# Fitting a minibinder to a DUF4258 domain

The binder covers a largely helical patch with an aromatic center and an arginine-rich rim. The target is a DUF4258 domain-containing protein from Rhizobiales bacterium UBA3134, and the minibinder has 91 residues.

Target sequence: MLTDPSPAAAPMSARQAEAFFRYLLASERLRLDFAGHARTRLGERALSANDVRTLLGEGRVMSSPRRVDGLGRSKYTLEGGIAGLDDAPPATARIVVLAAPRQPLVRVLTAMRVADRSSR

Starting binder: MSLDGLVDVLSRSRRPPEGQMFVINYLLRHIPITRRQRRILRRARRQLRRVMRRIAASGGGDESSPDVEQALRDIFMQVLDVLAELIDAEQ

A model of the two together, with the target as the first chain:
Amino acid sequence: MLTDPSPAAAPMSARQAEAFFRYLLASERLRLDFAGHARTRLGERALSANDVRTLLGEGRVMSSPRRVDGLGRSKYTLEGGIAGLDDAPPATARIVVLAAPRQPLVRVLTAMRVADRSSR
Amino acid sequence: MSLDGLVDVLSRSRRPPEGQMFVINYLLRHIPITRRQRRILRRARRQLRRVMRRIAASGGGDESSPDVEQALRDIFMQVLDVLAELIDAEQ
Repeated sequence: MLTDPSPAAAPMSARQAEAFFRYLLASERLRLDFAGHARTRLGERALSANDVRTLLGEGRVMSSPRRVDGLGRSKYTLEGGIAGLDDAPPATARIVVLAAPRQPLVRVLTAMRVADRSSR
Repeated sequence: MSLDGLVDVLSRSRRPPEGQMFVINYLLRHIPITRRQRRILRRARRQLRRVMRRIAASGGGDESSPDVEQALRDIFMQVLDVLAELIDAEQ
């Protein structure tokens, strides 16, 4: 590897993460990735990649970041409204993402509807 | 303009160099800031001017280059850090 990994940086605060995700989306610089079962969970819960983008652009970061590793990556939980299916009213969804300061990659770890009682 | 409004300009601009320059100049001109914050913003502005000159010299082609994209993310976070400090100080 010719380039050192990013130095360990302090995690973004919730407010900073909100602004950064909006920046990545609005500037069309977002690199979105789905880990493990996350893509399957989207399908099971009738959530799309566009719903994830809506949350990154308009959602609220609900909790303080939780550091995941020593490379400055943290988990962020976002919640916000998404369009309802067909004629249904708007719904609330939640995603958990892994992100680091100044990095364009945002990895979706899981996604769900907030009022979803399905056990899938 | 409010500090939250400046965060919106910074984070929602479809043309990041223009939005970043606006916010930096607004802070330097209109908002009481510390000597350290001023130094950070002036350094960010110098870097941003270099980026903008490179984009212009390439006819726009370099705007999507990895080096330019990284510099713009770095500038974004530096300016956002200053904004976050100012917002915290208003409490």

At the start, the binder's fourth helix lays R73, F76, M77 and L80 across target residues including A19, F20 and Y23. The binder's S11 and P16 also meet target Y23, while its R12 and D74 form salt bridges with target E58 and R102, respectively.

Every structure and binding verdict here comes from computation, with no experiment behind it. Each mutant is made from the incumbent, the best design so far, and compared with it. All mutations are in the binder.

## Mutant 1

What happens to binding when the binder carries D4N, E63L, E69I and D74E?

It probably deteriorates sharply. Binder E74 loses the salt bridge that D74 makes with target R102, and binder Q70 loses its hydrogen bond to that arginine's backbone. L63 gains a backbone hydrogen bond to target R29, I69 still rests against R29, and position 4 stays marginal. No single mutation can be blamed.

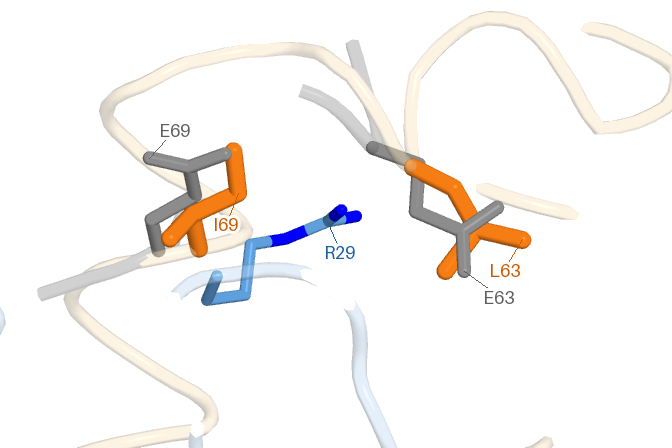
E69I and E63L beside target R29, with old side chains gray, new ones orange and target residues blue. Each close-up shows one of several predicted models, with close polar atoms joined by dashes; only those that persist from model to model count as bonds in the text.

## Mutant 2

Do V7P, S13P and D81F affect how the binder binds?

They seem to: predicted binding weakens greatly, and no reliable pose emerges. Binder V7 and S13 only graze the target, but proline may disrupt the first helix at position 7. Phenylalanine also cannot reproduce D81's hydrogen bond to target Q16.

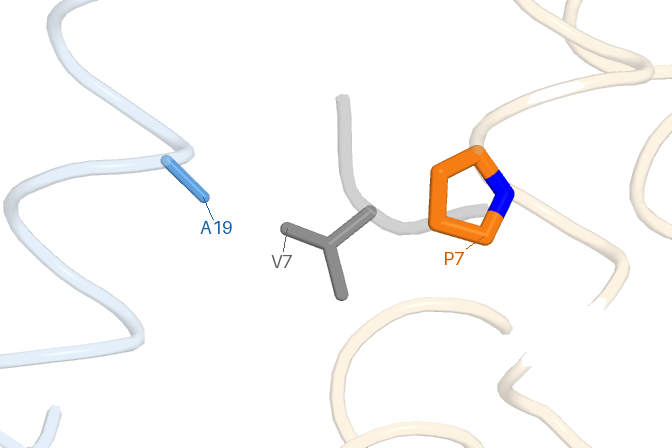
V7P near target A19, with the mutant laid onto the earlier design's pose.

## Mutant 3

Relative to the incumbent, would R73M be expected to raise or lower binding?

Raise it, most likely. Binder R73 lies against target F20, R102 and P104 and hydrogen-bonds to R102's backbone. Methionine gives up that bond and the F20 contact but reaches target Y23. An uncharged side chain plausibly suits this greasy site, especially beside a positive arginine. R73M is carried forward.

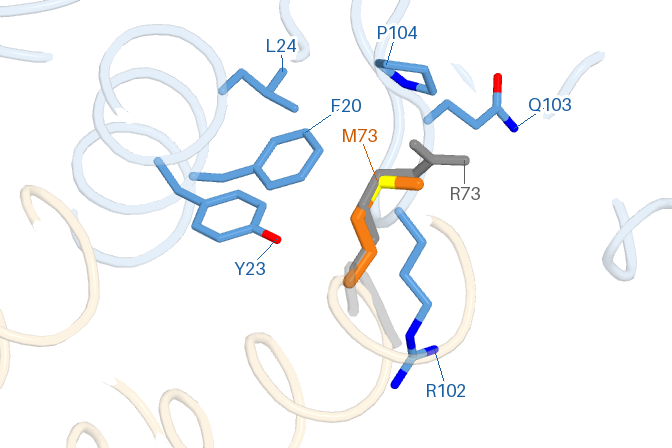
R73M among target F20, Y23, L24, R102, Q103 and P104.

## Mutant 4

How does binding respond to P16K, E63D and F76L?

It probably deteriorates badly, and the binder has no dependable placement. In the incumbent, binder P16 sits on target Y23 and S27, F76 covers A19, F20 and Y23, and E63 makes a backbone hydrogen bond to R29. Replacing both rings that meet Y23 may undermine the center.

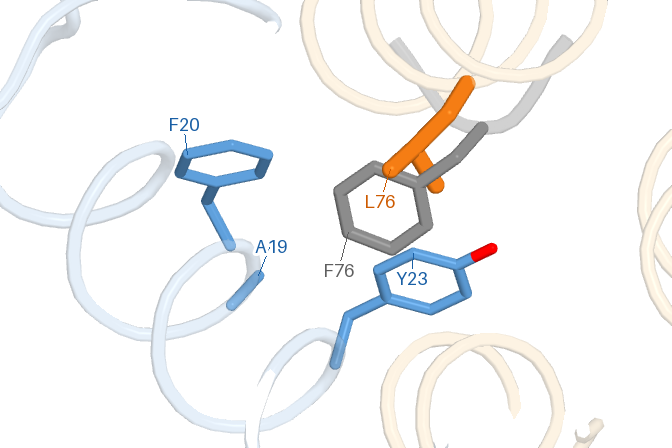
F76L beside target A19, F20 and Y23.

## Mutant 5

Do D74N, F76V and L80F make a difference to binding?

Apparently so: predicted binding falls steeply, leaving no trustworthy pose. Binder position 74 loses the charge that pairs with target R102. Valine may be too small for F76's place on target A19, F20 and Y23, while phenylalanine may crowd L80's place on Q16 and A19.

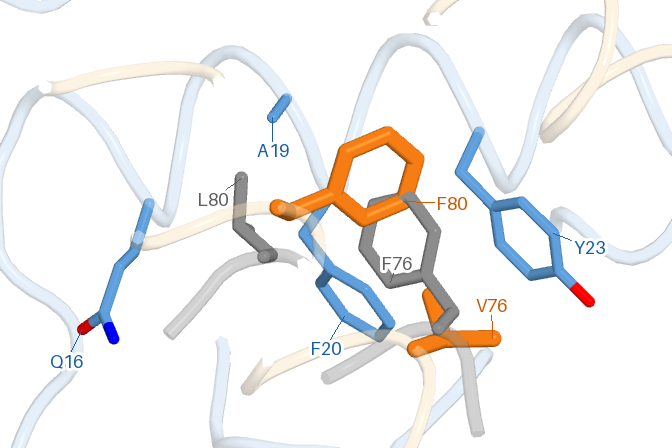
L80F and F76V near target Q16, A19, F20 and Y23.

## Mutant 6

Would P66K with M77W be expected to raise or lower binding?

Raise it, most likely. Binder M77 touches target M12 and R102, whereas tryptophan's broad ring also covers Q16, F20 and P101. That wider coverage is the likely reason, since position 66 makes no lasting contact. Elsewhere, binder E69 gains a backbone hydrogen bond to target R29, while D4's salt bridge to R15 and M73's contact with P104 disappear. Both mutations are kept.

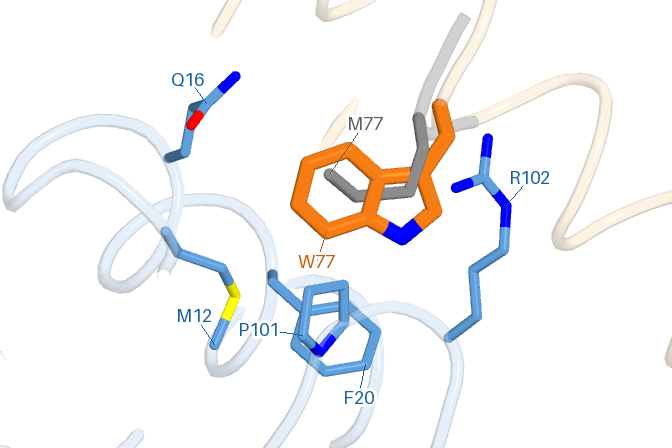
M77W among target M12, Q16, F20, P101 and R102.

## Mutant 7

What happens to binding with L10M, P16A, F76L and L80F?

It probably deteriorates severely, with no credible pose. In the incumbent, binder L10 brushes target Y23, P16 and F76 press on it, and L80 lies on Q16 and A19. The replacements are all nonpolar, which suggests that shape matters here as well as greasiness.

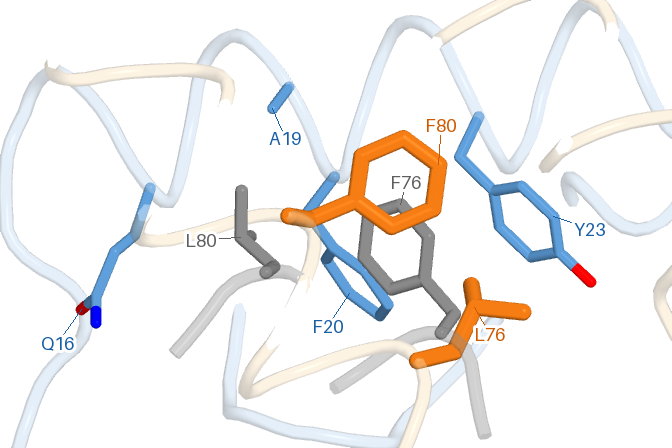
L80F and F76L near target Q16, A19, F20 and Y23.

## Mutant 8

Do G5A, D81N and A84F affect binding?

They seem to: predicted binding improves. Binder A84 makes no stable contact, but phenylalanine reaches target R15 and Q16, whose long side chains can support a ring. This is the likeliest gain, as N81 preserves the hydrogen bond to Q16 and A5 stays out of contact. Binder I87 leaves R15, and the backbone bond to target R29 shifts from binder E69 to E63. All three mutations are kept.

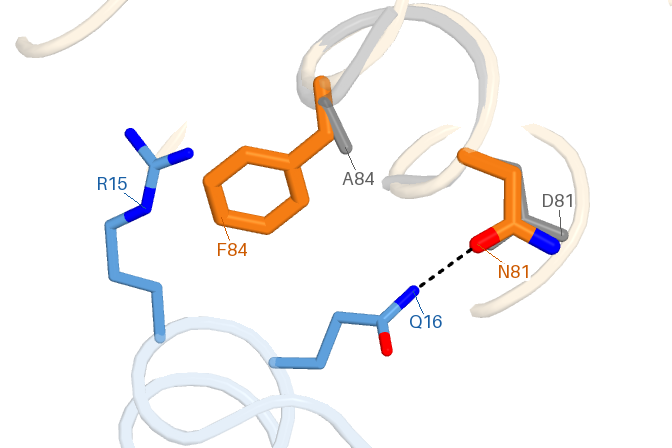
A84F and D81N beside target R15 and Q16.

## Mutant 9

Are L10R and W77Q predicted to raise or lower binding?

Lower it a great deal, most likely, and the pose changes. Binder Q77 touches and hydrogen-bonds to target R102, abandoning tryptophan's spread over M12, Q16, F20 and P101. R10 meets target L25, where L10 skims Y23. Losing the ring may unseat the binder, though the new charge could too.

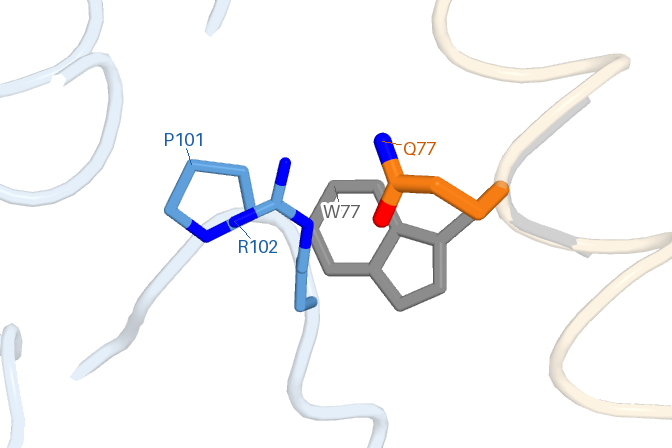
W77Q near target P101 and R102, with the old binder laid onto the new pose.

## Mutant 10

What becomes of binding with S65D and D74S?

It probably stays level. Binder position 65 has no regular partner either way, and S74 gives up the salt bridge to target R102. That bridge therefore looks dispensable, perhaps because water competes for both charges. The incumbent stays.

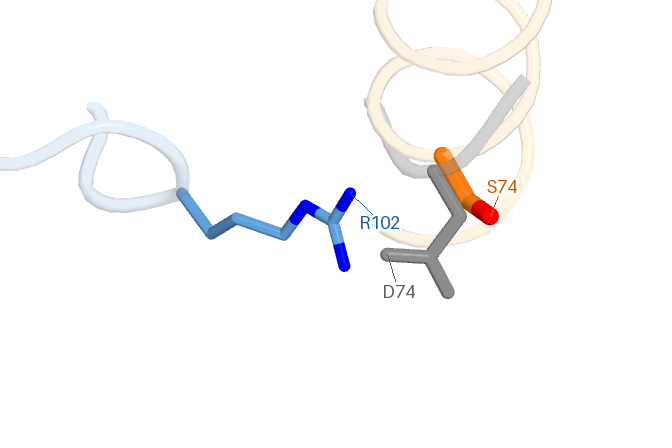
D74S beside target R102.

## Mutant 11

Do E69Y, L72A, F76I and F84W alter binding?

They seem to: predicted binding collapses, and the pose is uncertain. The mutations remove the charge behind binder E69's salt bridge to target R31, shorten the lightly touching L72, and enlarge the ring that sits on R15 and Q16. F76 again loses its ring, a feature shared with several poor mutants, though never tested alone.

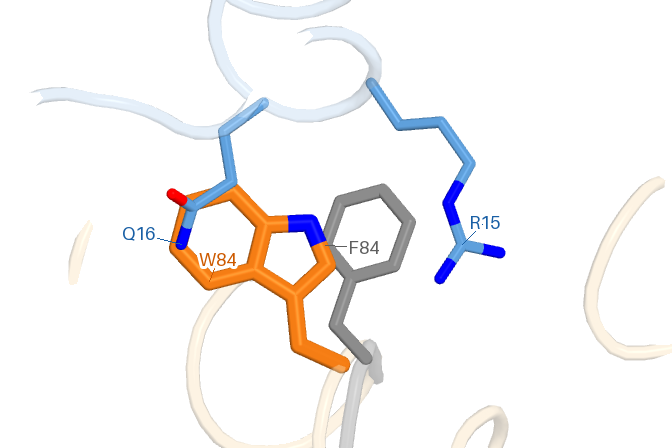
F84W near target R15 and Q16, with the mutant laid onto the earlier design's pose.

## Mutant 12

Would L10Q, R14Y, E69D and D74S be expected to raise or lower binding?

Lower it substantially, most likely. Binder position 14 loses its salt bridge to target E28, D69 pairs with R29 instead of R31, and E63's backbone bond to R29 goes. S74 drops the R102 bridge, as tolerated earlier, and Q10 grazes Y23 just as leucine does. These peripheral changes do not clearly explain so large a loss.

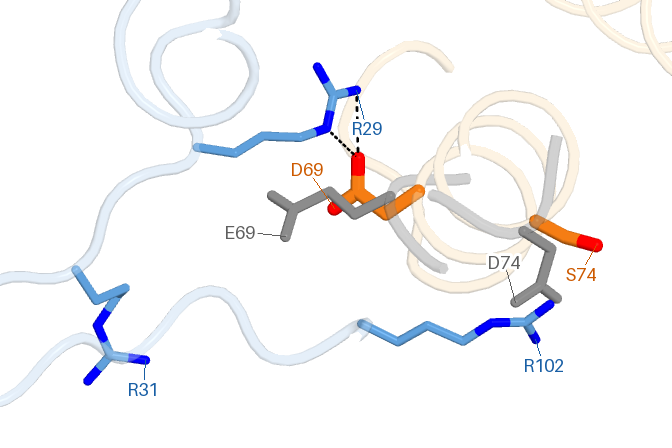
E69D and D74S with target R29, R31 and R102.

## Mutant 13

What happens to binding when the binder carries R12K, E63D, L80F and F84H?

It probably deteriorates. Binder K12 loses the salt bridge to target E58 yet stays near the like charge of R22, and D63 loses the backbone bond to R29. H84 keeps target R15 but leaves Q16. F80 adds contact with R15, which apparently does not compensate.

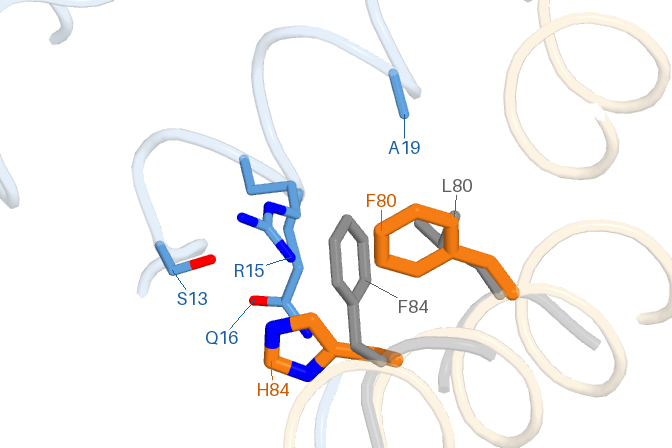
L80F and F84H near target S13, R15, Q16 and A19.

## Mutant 14

Do Q47H, E69V, M73F and W77F affect binding?

They don't appear to, in the prediction. Binder F73 adds target L24 to methionine's current partners, F20, Y23, R102 and P104. F77 trades target Q16 for R102, V69 swaps the R31 salt bridge for packing on R29, and H47 stays clear. Binder Q70 regains its bond to R102's backbone. Gains and losses may cancel, and the incumbent stays.

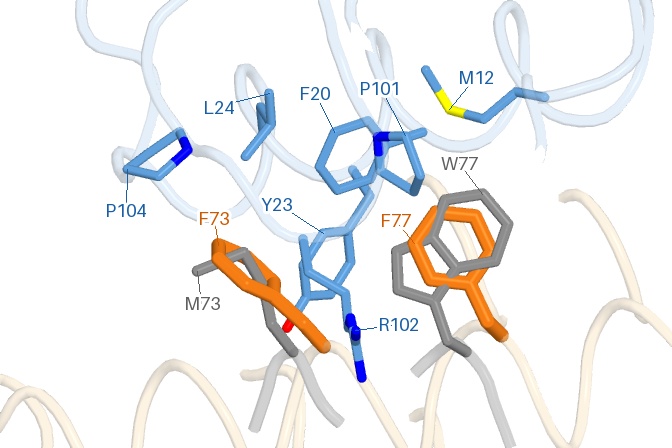
M73F and W77F among target M12, F20, Y23, L24, P101, R102 and P104.

## Mutant 15

Against the incumbent, would R14N, E69Q and L80N be expected to raise or lower binding?

Lower it considerably, most likely. Binder N14 and Q69 lose salt bridges to target E28 and R31, although Q69 hydrogen-bonds to R29 and R12 settles against R22. Polar N80 hardly reaches target Q16 and A19, and nearby binder W77 slips off Q16 and F20. Loosened central packing is a plausible cause.

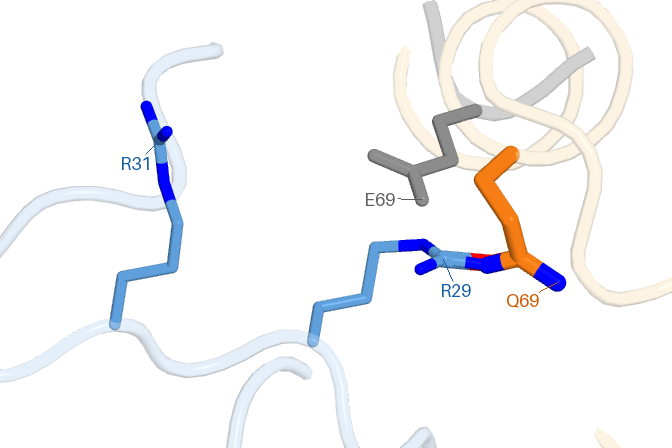
E69Q beside target R29 and R31.

## Mutant 16

How does binding fare with D4E, S65D, M73Y and D74S?

It probably improves. Binder Y73 keeps methionine's contacts and adds target L24. Q70 bonds to R102's backbone, while position 74 loses its R102 bridge and E63 its bond to R29. Since E4 and D65 make no persistent contact, and S65D with D74S is neutral in mutant 10, tyrosine is the likeliest contributor. Phenylalanine reaches the same residues in mutant 14 without a net gain, so this remains an inference. All four mutations are kept.

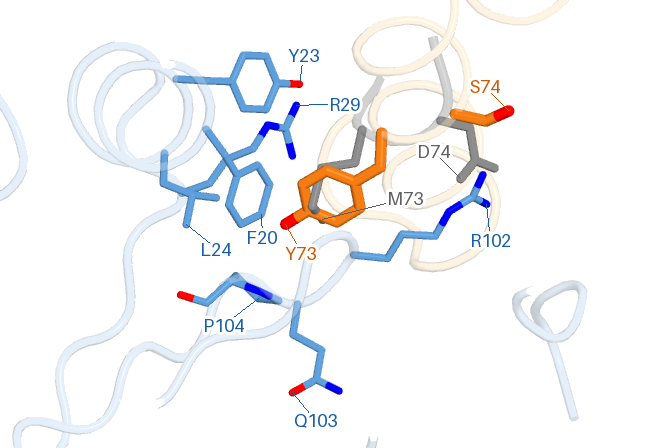
M73Y and D74S with target F20, Y23, L24, R29, R102, Q103 and P104.

## Mutant 17

Do W77V and F84T change binding?

They seem to: predicted binding weakens drastically. Binder W77 covers target M12, Q16, F20 and P101 and now hydrogen-bonds to P101's backbone, whereas valine only skims R102. T84 scarcely meets R15 and Q16, and binder Q70 loses its bond to R102. Both short side chains presumably leave too much surface uncovered.

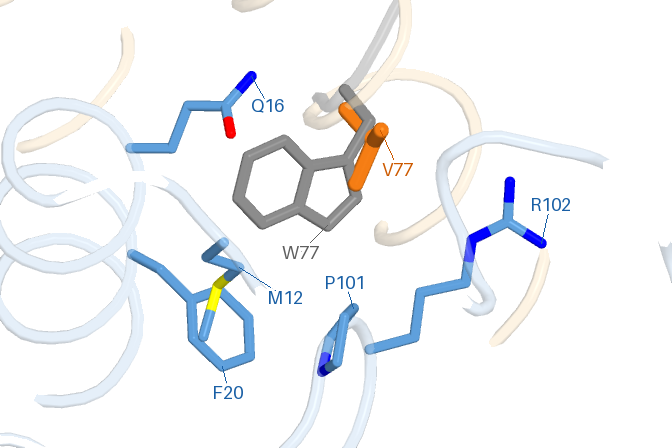
W77V among target M12, Q16, F20, P101 and R102.

## Mutant 18

Would E69V and F84S be expected to raise or lower binding?

Lower it, most likely. Binder V69 loses a salt bridge, now with target R29, and S84 falls short of R15 and Q16. Binder E63 and I87 return to R29 and R15, respectively, but Q70's bond to R102 goes. E69V also appears in the neutral mutant 14, so the missing ring is the stronger suspect.

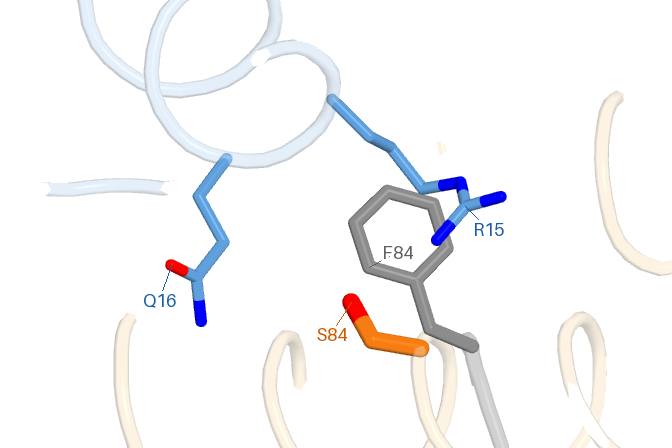
F84S beside target R15 and Q16.

## Mutant 19

What happens to binding with R14N alone?

It probably stays level. Binder N14 loses the salt bridge to target E28 and only brushes A26 and S27. This bridge seems to add little, which points to the other mutations in mutant 15. The incumbent stays.

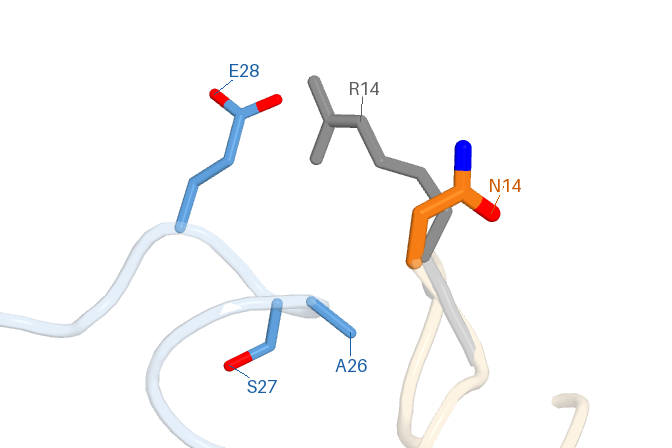
R14N near target A26, S27 and E28.

## What this target wants

The best design is mutant 16, with a confidently modelled interface and far better predicted binding than the start. It carries D4E, G5A, S65D, P66K, M73Y, D74S, M77W, D81N and A84F.

Final binder: MSLEALVDVLSRSRRPPEGQMFVINYLLRHIPITRRQRRILRRARRQLRRVMRRIAASGGGDESDKDVEQALYSIFWQVLNVLFELIDAEQ

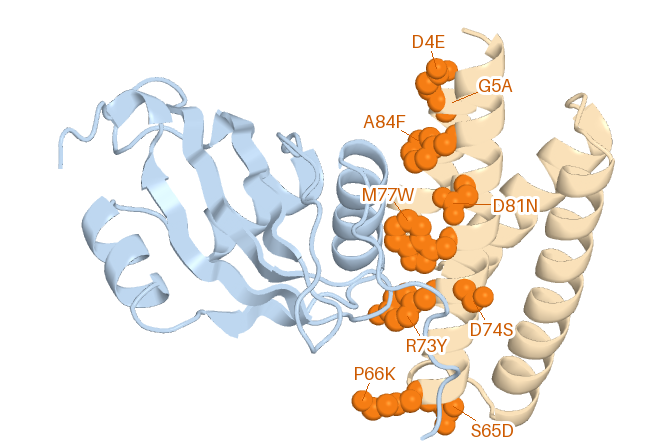
The final complex, with the target pale blue, the binder pale orange and side chains that differ from the start as orange spheres.

The predictions favor large, uncharged side chains along the binder's fourth helix. Y73 fills the site between target F20, Y23, L24, R102 and P104, and F76 covers A19, F20 and Y23. W77 spans target M12, Q16, F20 and P101, L80 sits on A19, and F84 lies over R15 and Q16. Only position 73's preference for methionine over arginine is isolated; the others are inferred from combined mutations.

Around this core, the favored design keeps binder S11 and P16 against target Y23, with Q70 bonded to R102's backbone and N81 to Q16. Binder R12, E69 and D88 pair with target E58, R29 and R15, respectively, while the salt bridges from binder positions 14 and 74 appear optional.

The predictions argue against arginine at binder position 73, a smaller residue at 76, and small or polar replacements at 77 and 84. Every mutant that replaces L10, P16 or L80 also fares worse, so these are best left alone.